Redesigning a minibinder against a gamma-glutamylcyclotransferase family protein

The target is a gamma-glutamylcyclotransferase family protein from unclassified Planctomycetaceae.

Target sequence: MTDVESIFVYGSLRTGMPQHSLLAGARFLGETLTLAEFTLFDTGEWPAAITGGKTAITGEVYAVPKDRLVEIDRYERHPSFFRRTQVMLADRRSAWMWIYVAQIQPHWRSLDCGCWQMT

Starting minibinder, 91 residues: MIKTKTLSGKTFKFTFFNIESEEEADRLLSLVAKEYEKNLEKIKDKKNAKVGEVKLNDETFRVFHSYRPNGSPKLVVSSKERGAAVLALEQ

Backbone model:
């Protein structure tokens, strides 16, 4: 088995979401929360998690091979739009998470629940 | 720590984070369950909703409800002081 990385996904890559096929073949490791150190925005089309705040974000953890990280980075436009960042999850696992680092728009609403869904 | 509880006919798996004892988890679960059942009719038709707030000792916990992509309910509970405390998922 090649080296695998844990990733935490909270948006379009989750089970049942439009881009989940990018995780085809990845081993599902469960649903969990980040630490409560984020703000989660609903942009109207996709979610944007930023550092800073008191929201714990819900999401899914997967084991993926390292070359899959490159594909996800491309999809997320890492590092200028989303930045792949190592984070600690509330269950004490570490995982890569794509954190929004571009300009925040004034009409975005925060999701205090930490949970994003398609409209 | 994991506990199972049936709320309004749905079985939830409660996963607790940053909770120091089983007694504390049981008390928080009881408070969250009451708040959920009290407010379900007001929140069940909303994509995301604040269910309410519960107090355990001097700490206030915010309770949120949302739906997973498959339509099943999810509860998230957190406080300002300890952060993430509960993720409850329908089984």

All structures and binding outcomes here are computational predictions, and none has been measured.

The first trial, S66D on strand 4 of the binder, ranks far lower than the starting design. The serine rests against the target's C115, and with aspartate in its place the binder has no reliably predicted position on the target. There are no new contacts to inspect, but a carboxylate is costly to take out of water, and a cysteine neighbor would probably offer little in return.

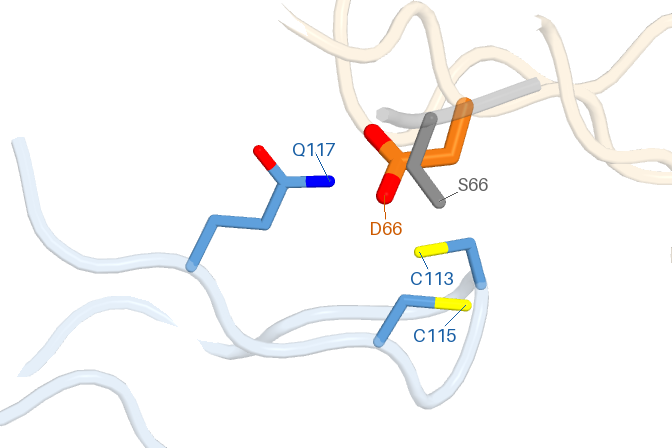
S66D near target residues C113, C115 and Q117, with the old side chain in gray, the new one in orange and the target's residues in blue. These views use one predicted model apiece and draw its polar contacts as dashes; the discussion ignores those that don't recur across predictions.

Two residues along the same strand, R68M also ranks far lower than the start. The arginine forms a salt bridge with the target's E31. Methionine keeps much of the length but none of the charge, and the complex is no longer modelled with confidence. Loss of the ion pair is the natural suspect.

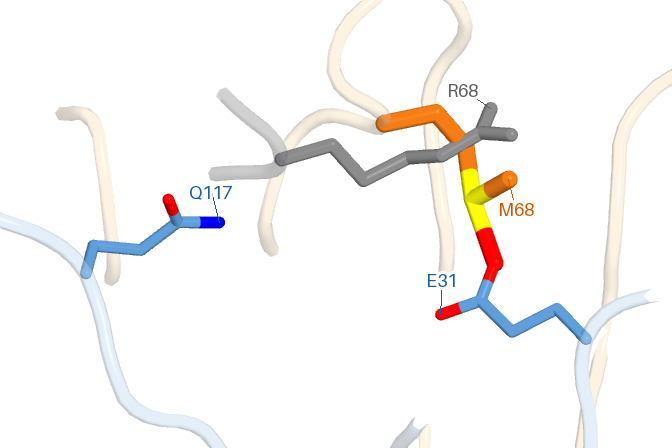
R68M with the target's E31 and Q117.

A84L, on strand 6, puts the design far lower in the ranking. The alanine's methyl group lies against the target's L33, while the leucine variant finds no convincing placement. Leucine against leucine is reasonable chemistry, so I suspect the difficulty is room: where a methyl already reaches the target, three more carbons may hold the surfaces apart.

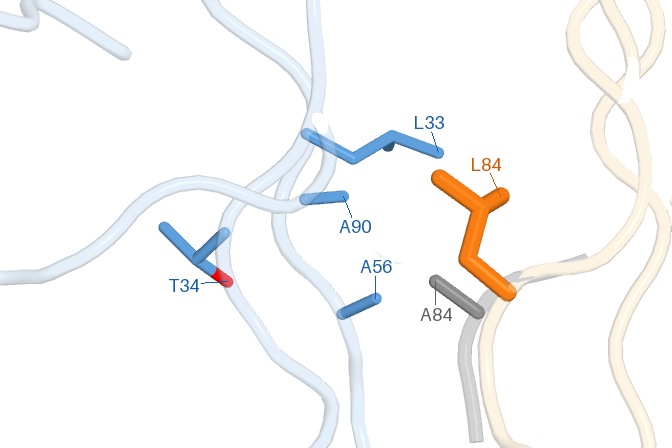
A84L among target residues L33, T34, A56 and A90.

With R62K on strand 4, the ranking stays about the same, and the starting design remains the running best. The arginine only grazes the target's D112, and the lysine makes no consistent contact. Exchanging one positive side chain for another at so marginal a contact seems to matter little.

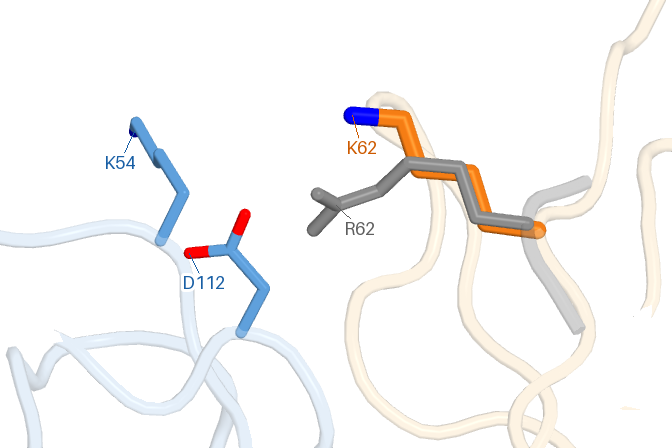
R62K beside the target's K54 and D112.

Next comes F17N on strand 2, which ranks lower. The phenylalanine ring lies across the target's L33, A90 and D91, and the asparagine variant cannot be placed with any certainty. A small polar amide presumably cannot replace the broad nonpolar face that covers this patch.

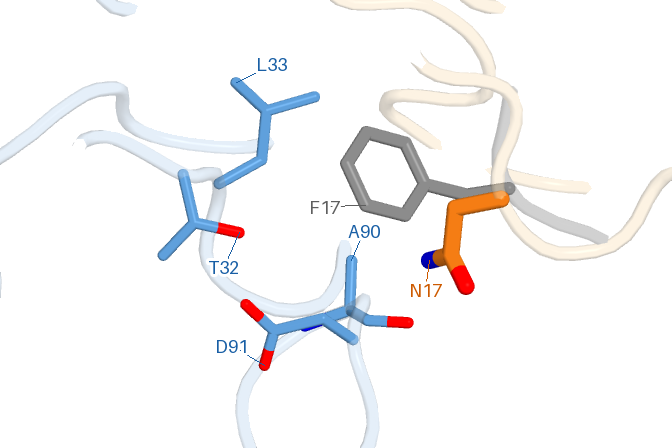
F17N, with the variant laid onto the earlier design's pose, near target residues T32, L33, A90 and D91.

S78T, on strand 5, ranks far higher and becomes the running best. The serine has no lasting contact with the target, whereas the threonine just brushes the target's A56. Elsewhere, the binder's K74 loses its hydrogen bond to the target's T58. These changes hardly explain so large a gain. Threonine is branched at the beta carbon and favors strand geometry more than serine does, so it may steady the binder's sheet, but that is an inference.

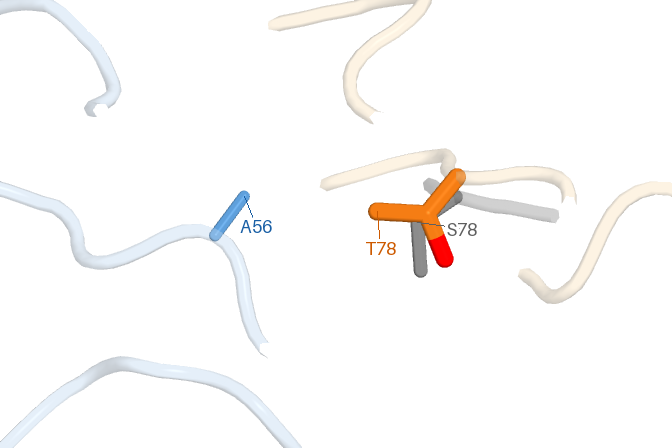
S78T next to the target's A56.

On the design that now carries T78, R68S ranks lower. The salt bridge to the target's E31 disappears, and the short serine makes no regular contact in its place. The binder's K47 gains a hydrogen bond to the backbone of the target's M118, while its K74 comes away from the target's C115. Both a long nonpolar replacement and a short polar one have now cost something at position 68, which points to the arginine's charge pairing as the useful feature.

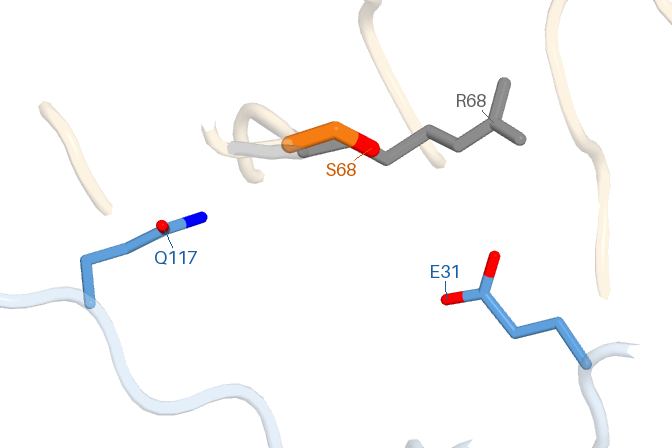
R68S with target residues E31 and Q117.

The F17I variant ranks far lower than the running best. Isoleucine keeps the ring's contacts with the target's L33 and A90 but trades D91 for A56, and the binder shifts on the target. In the new arrangement, binder N48 hydrogen bonds to target Q117, binder R62 forms a salt bridge with target D112, and binder P69 meets target T15. Against that, binder K47 loses its backbone hydrogen bond to Q117, N48 leaves target C113, and binder F64 leaves D112. Hydrophobicity alone appears insufficient at position 17, where the flat ring may help set how the whole binder sits. New contacts in a shifted complex need not mean a better design.

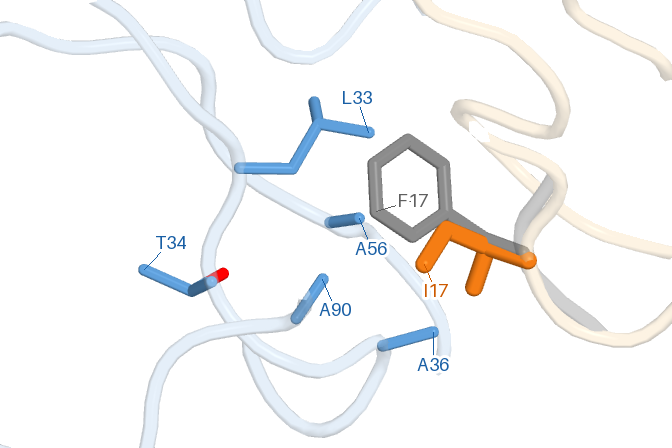
F17I, with the old binder laid onto the new pose, among target residues L33, T34, A36, A56 and A90.

I2E, on strand 1, ranks higher and is carried forward with T78. Neither the isoleucine nor the glutamate has a persistent contact with the target, so the interface offers no explanation. The effect could lie within the binder, for example if a charged side chain suits this spot on the sheet better than a greasy one.

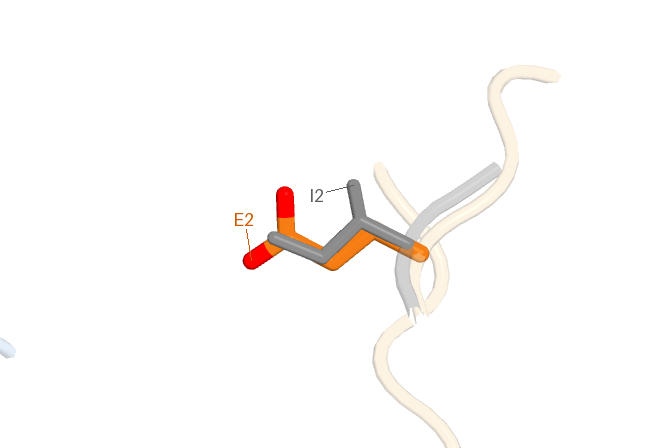
I2E, with no target residue close enough to be drawn.

Back at position 66, S66F ranks far lower than the new running best. The serine touches only the target's C115, while phenylalanine reaches both C113 and C115. Its neighbors lose packing, however: binder N48 with target C113, binder P69 with target M17, and binder K74 with target T58, although K74 regains its hydrogen bond to that threonine. My reading is that the ring acts as a wedge, making its own contact at the expense of the surrounding fit.

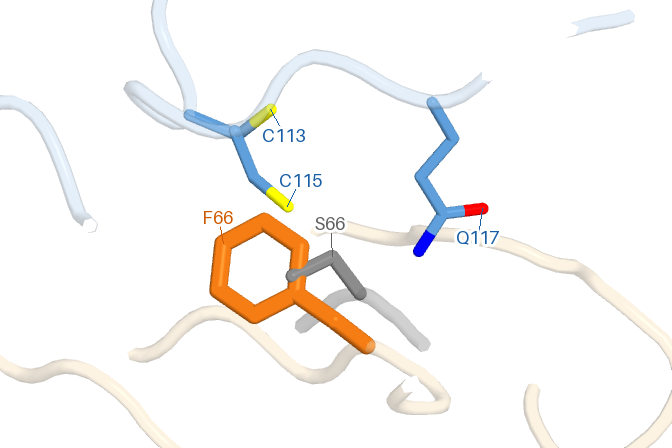
S66F near the target's C113, C115 and Q117.

The substitution F17H leaves the design ranked far lower. Histidine still lies against the target's A90 and D91 and adds a hydrogen bond to the backbone of A90, but it lacks phenylalanine's contact with L33. The hydrogen bond between binder K74 and target T58 also returns. The smaller, more polar ring seems to give up nonpolar packing that these hydrogen bonds do not repay.

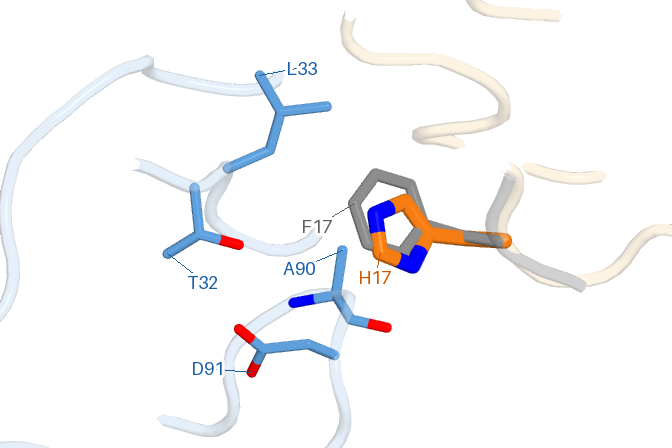
F17H with target residues T32, L33, A90 and D91.

F17Y ranks lower as well. Tyrosine preserves the phenylalanine's contacts with the target's L33, A90 and D91 and adds a hydrogen bond to T32, so the contacts alone do not account for the drop. Perhaps the hydroxyl pays more to leave water than it recovers at the interface. Asparagine, isoleucine, histidine and tyrosine all fall short here, suggesting a preference for a ring that is both flat and wholly nonpolar.

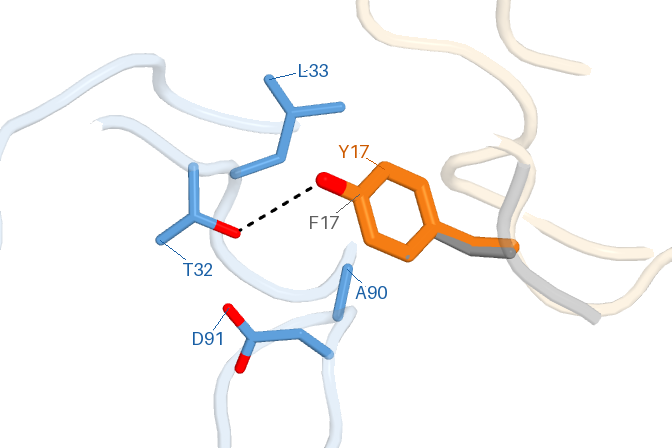
F17Y beside the target's T32, L33, A90 and D91.

On strand 4, F64L ranks far lower than the running best. Phenylalanine spans the target's D112 and C113, whereas leucine reaches only C113. The backbone hydrogen bond between binder K47 and target Q117 is lost too. As at position 17, an aliphatic side chain apparently cannot cover the surface that the ring does, and the effect seems to spread beyond the substituted residue.

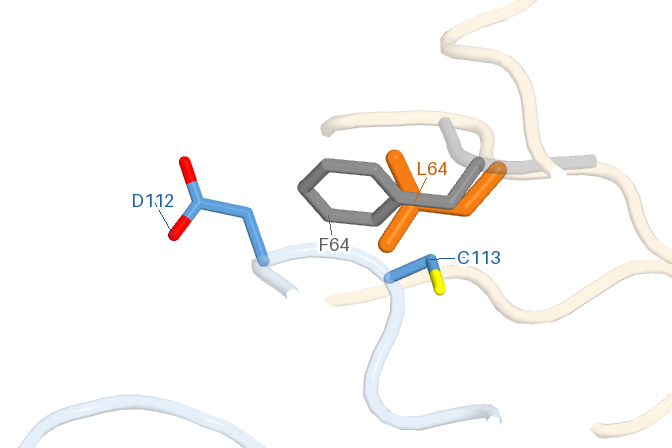
F64L with the target's D112 and C113.

The charge reversal K74E, on strand 5, ranks far higher and joins E2 and T78 in the running best. The lysine has mixed surroundings, forming a salt bridge with the target's E31 while sitting close to the positive charge of the target's R14. Glutamate keeps the packing against target T58 and C115, adds a hydrogen bond to T58 and removes the like-charge encounter with R14, which the binder's P69 now touches. The price is the lost salt bridge and a negative charge close to E31. I infer that the relief near R14 and the new contacts outweigh that price, perhaps because the binder's R68 still gives E31 a partner.

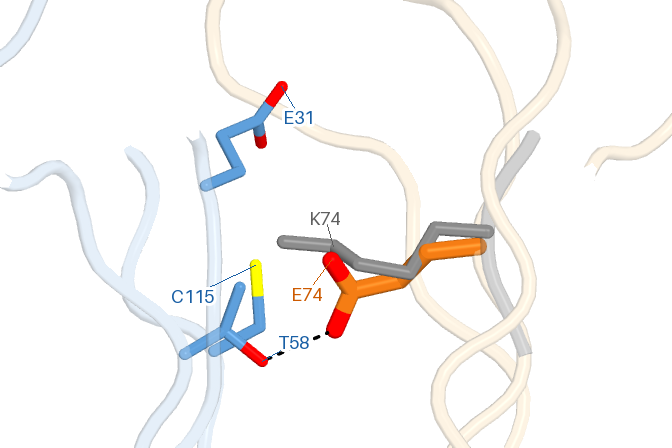
K74E among target residues E31, T58 and C115.

Made on this background, A84S ranks far lower. Alanine sits against the target's L33, and with serine there is no trustworthy model of the complex. The added hydroxyl is small, but it probably faces nonpolar surface without a good hydrogen-bonding partner. Taken with the leucine trial, this suggests that position 84 needs to be both small and nonpolar.

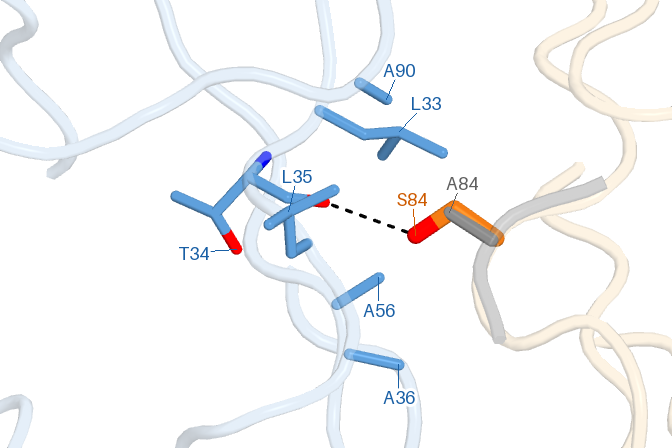
A84S near target residues L33, T34, L35, A36, A56 and A90.

S66R comes out far lower in the ranking. In place of the serine's modest contact with the target's C115 comes a long, charged side chain, and the binder's placement becomes uncertain. Negative, aromatic and positive replacements have all fared badly at this position. Each is bigger than serine, so limited space is the simplest shared explanation.

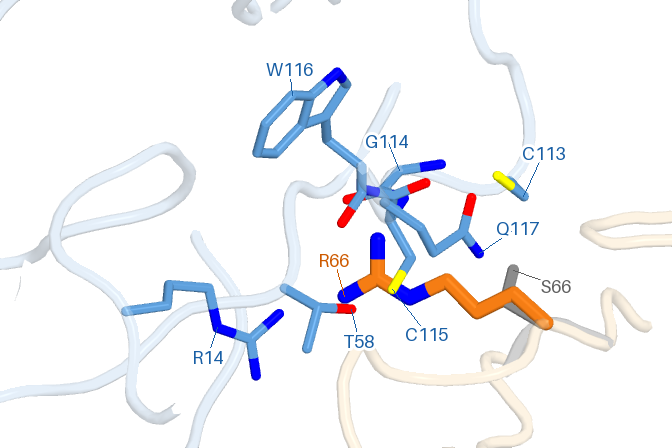
S66R, with the variant laid onto the earlier design's pose, near the target's R14, T58 and C113 through Q117.

In the loop after strand 4, P69E ranks far lower than the running best. Proline nestles against the target's R14 and M17. Glutamate keeps M17, loses R14 and makes a backbone hydrogen bond to the target's Q117. Meanwhile the binder's K47 and N48 both lose their hydrogen bonds to Q117, with K47 merely resting against it, and binder E74 loses target C115, though binder L87 gains a contact with target E31. Proline restricts the backbone, and it may hold this loop in a shape that supports the neighboring contacts.

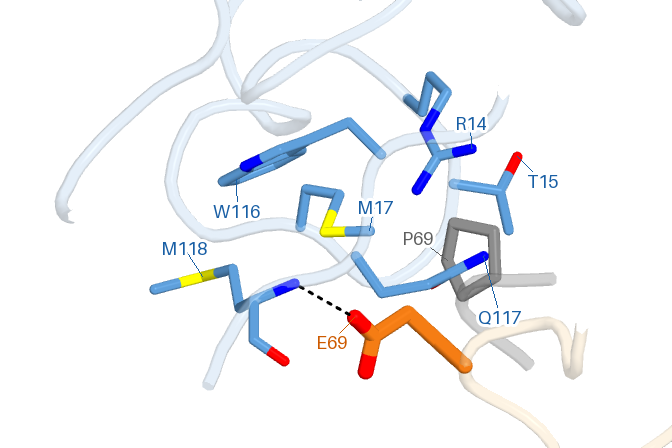
P69E with target residues R14, T15, M17, W116, Q117 and M118.

The best design overall carries I2E, K74E and S78T. It ranks far higher than the start, and its interface is predicted with confidence.

Final sequence: MEKTKTLSGKTFKFTFFNIESEEEADRLLSLVAKEYEKNLEKIKDKKNAKVGEVKLNDETFRVFHSYRPNGSPELVVTSKERGAAVLALEQ

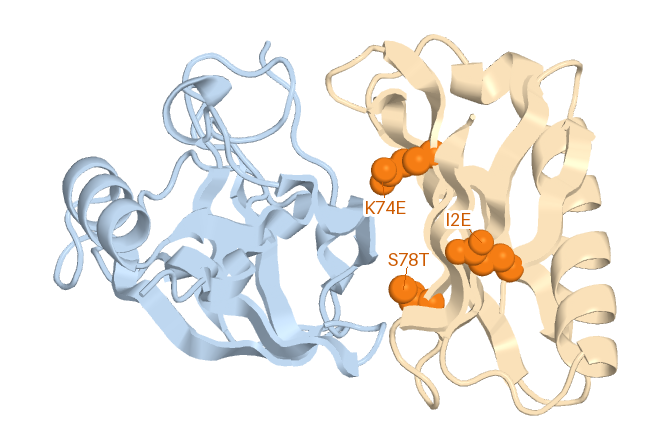
The whole final complex, with the target in pale blue, the binder in pale orange and the side chains changed by I2E, K74E and S78T as orange spheres.

Against this target, the predictions favor a binder whose strands fit closely over two patches. The first centers on the target's L33, which is covered by the binder's nonpolar F17, V76, A84 and L87. Position 17 does best as phenylalanine, which also reaches target A90 and D91, and position 84 as alanine. The second patch runs from the target's D112 to Q117. There the models prefer phenylalanine at binder position 64 across D112 and C113, and a small serine at 66 against C115. Target Q117 is held by hydrogen bonds from binder N48 and by backbone hydrogen bonds with binder K47 and Y67, while a proline at 69 meets target R14 and M17.

Among the charged positions, the predictions favor arginine at binder position 68 to pair with the target's E31, and glutamate over lysine at 74, where it hydrogen bonds to target T58 and avoids a positive charge beside target R14. Threonine at 78 and glutamate at 2 are also favored, despite little or no contact with the target. The changes to avoid are added bulk at 66 or 84, polarity at 84, replacement of either interface phenylalanine, and loss of the arginine at 68 or the proline at 69. In these models, an extra hydrogen bond does not make up for disturbing the close packing around it.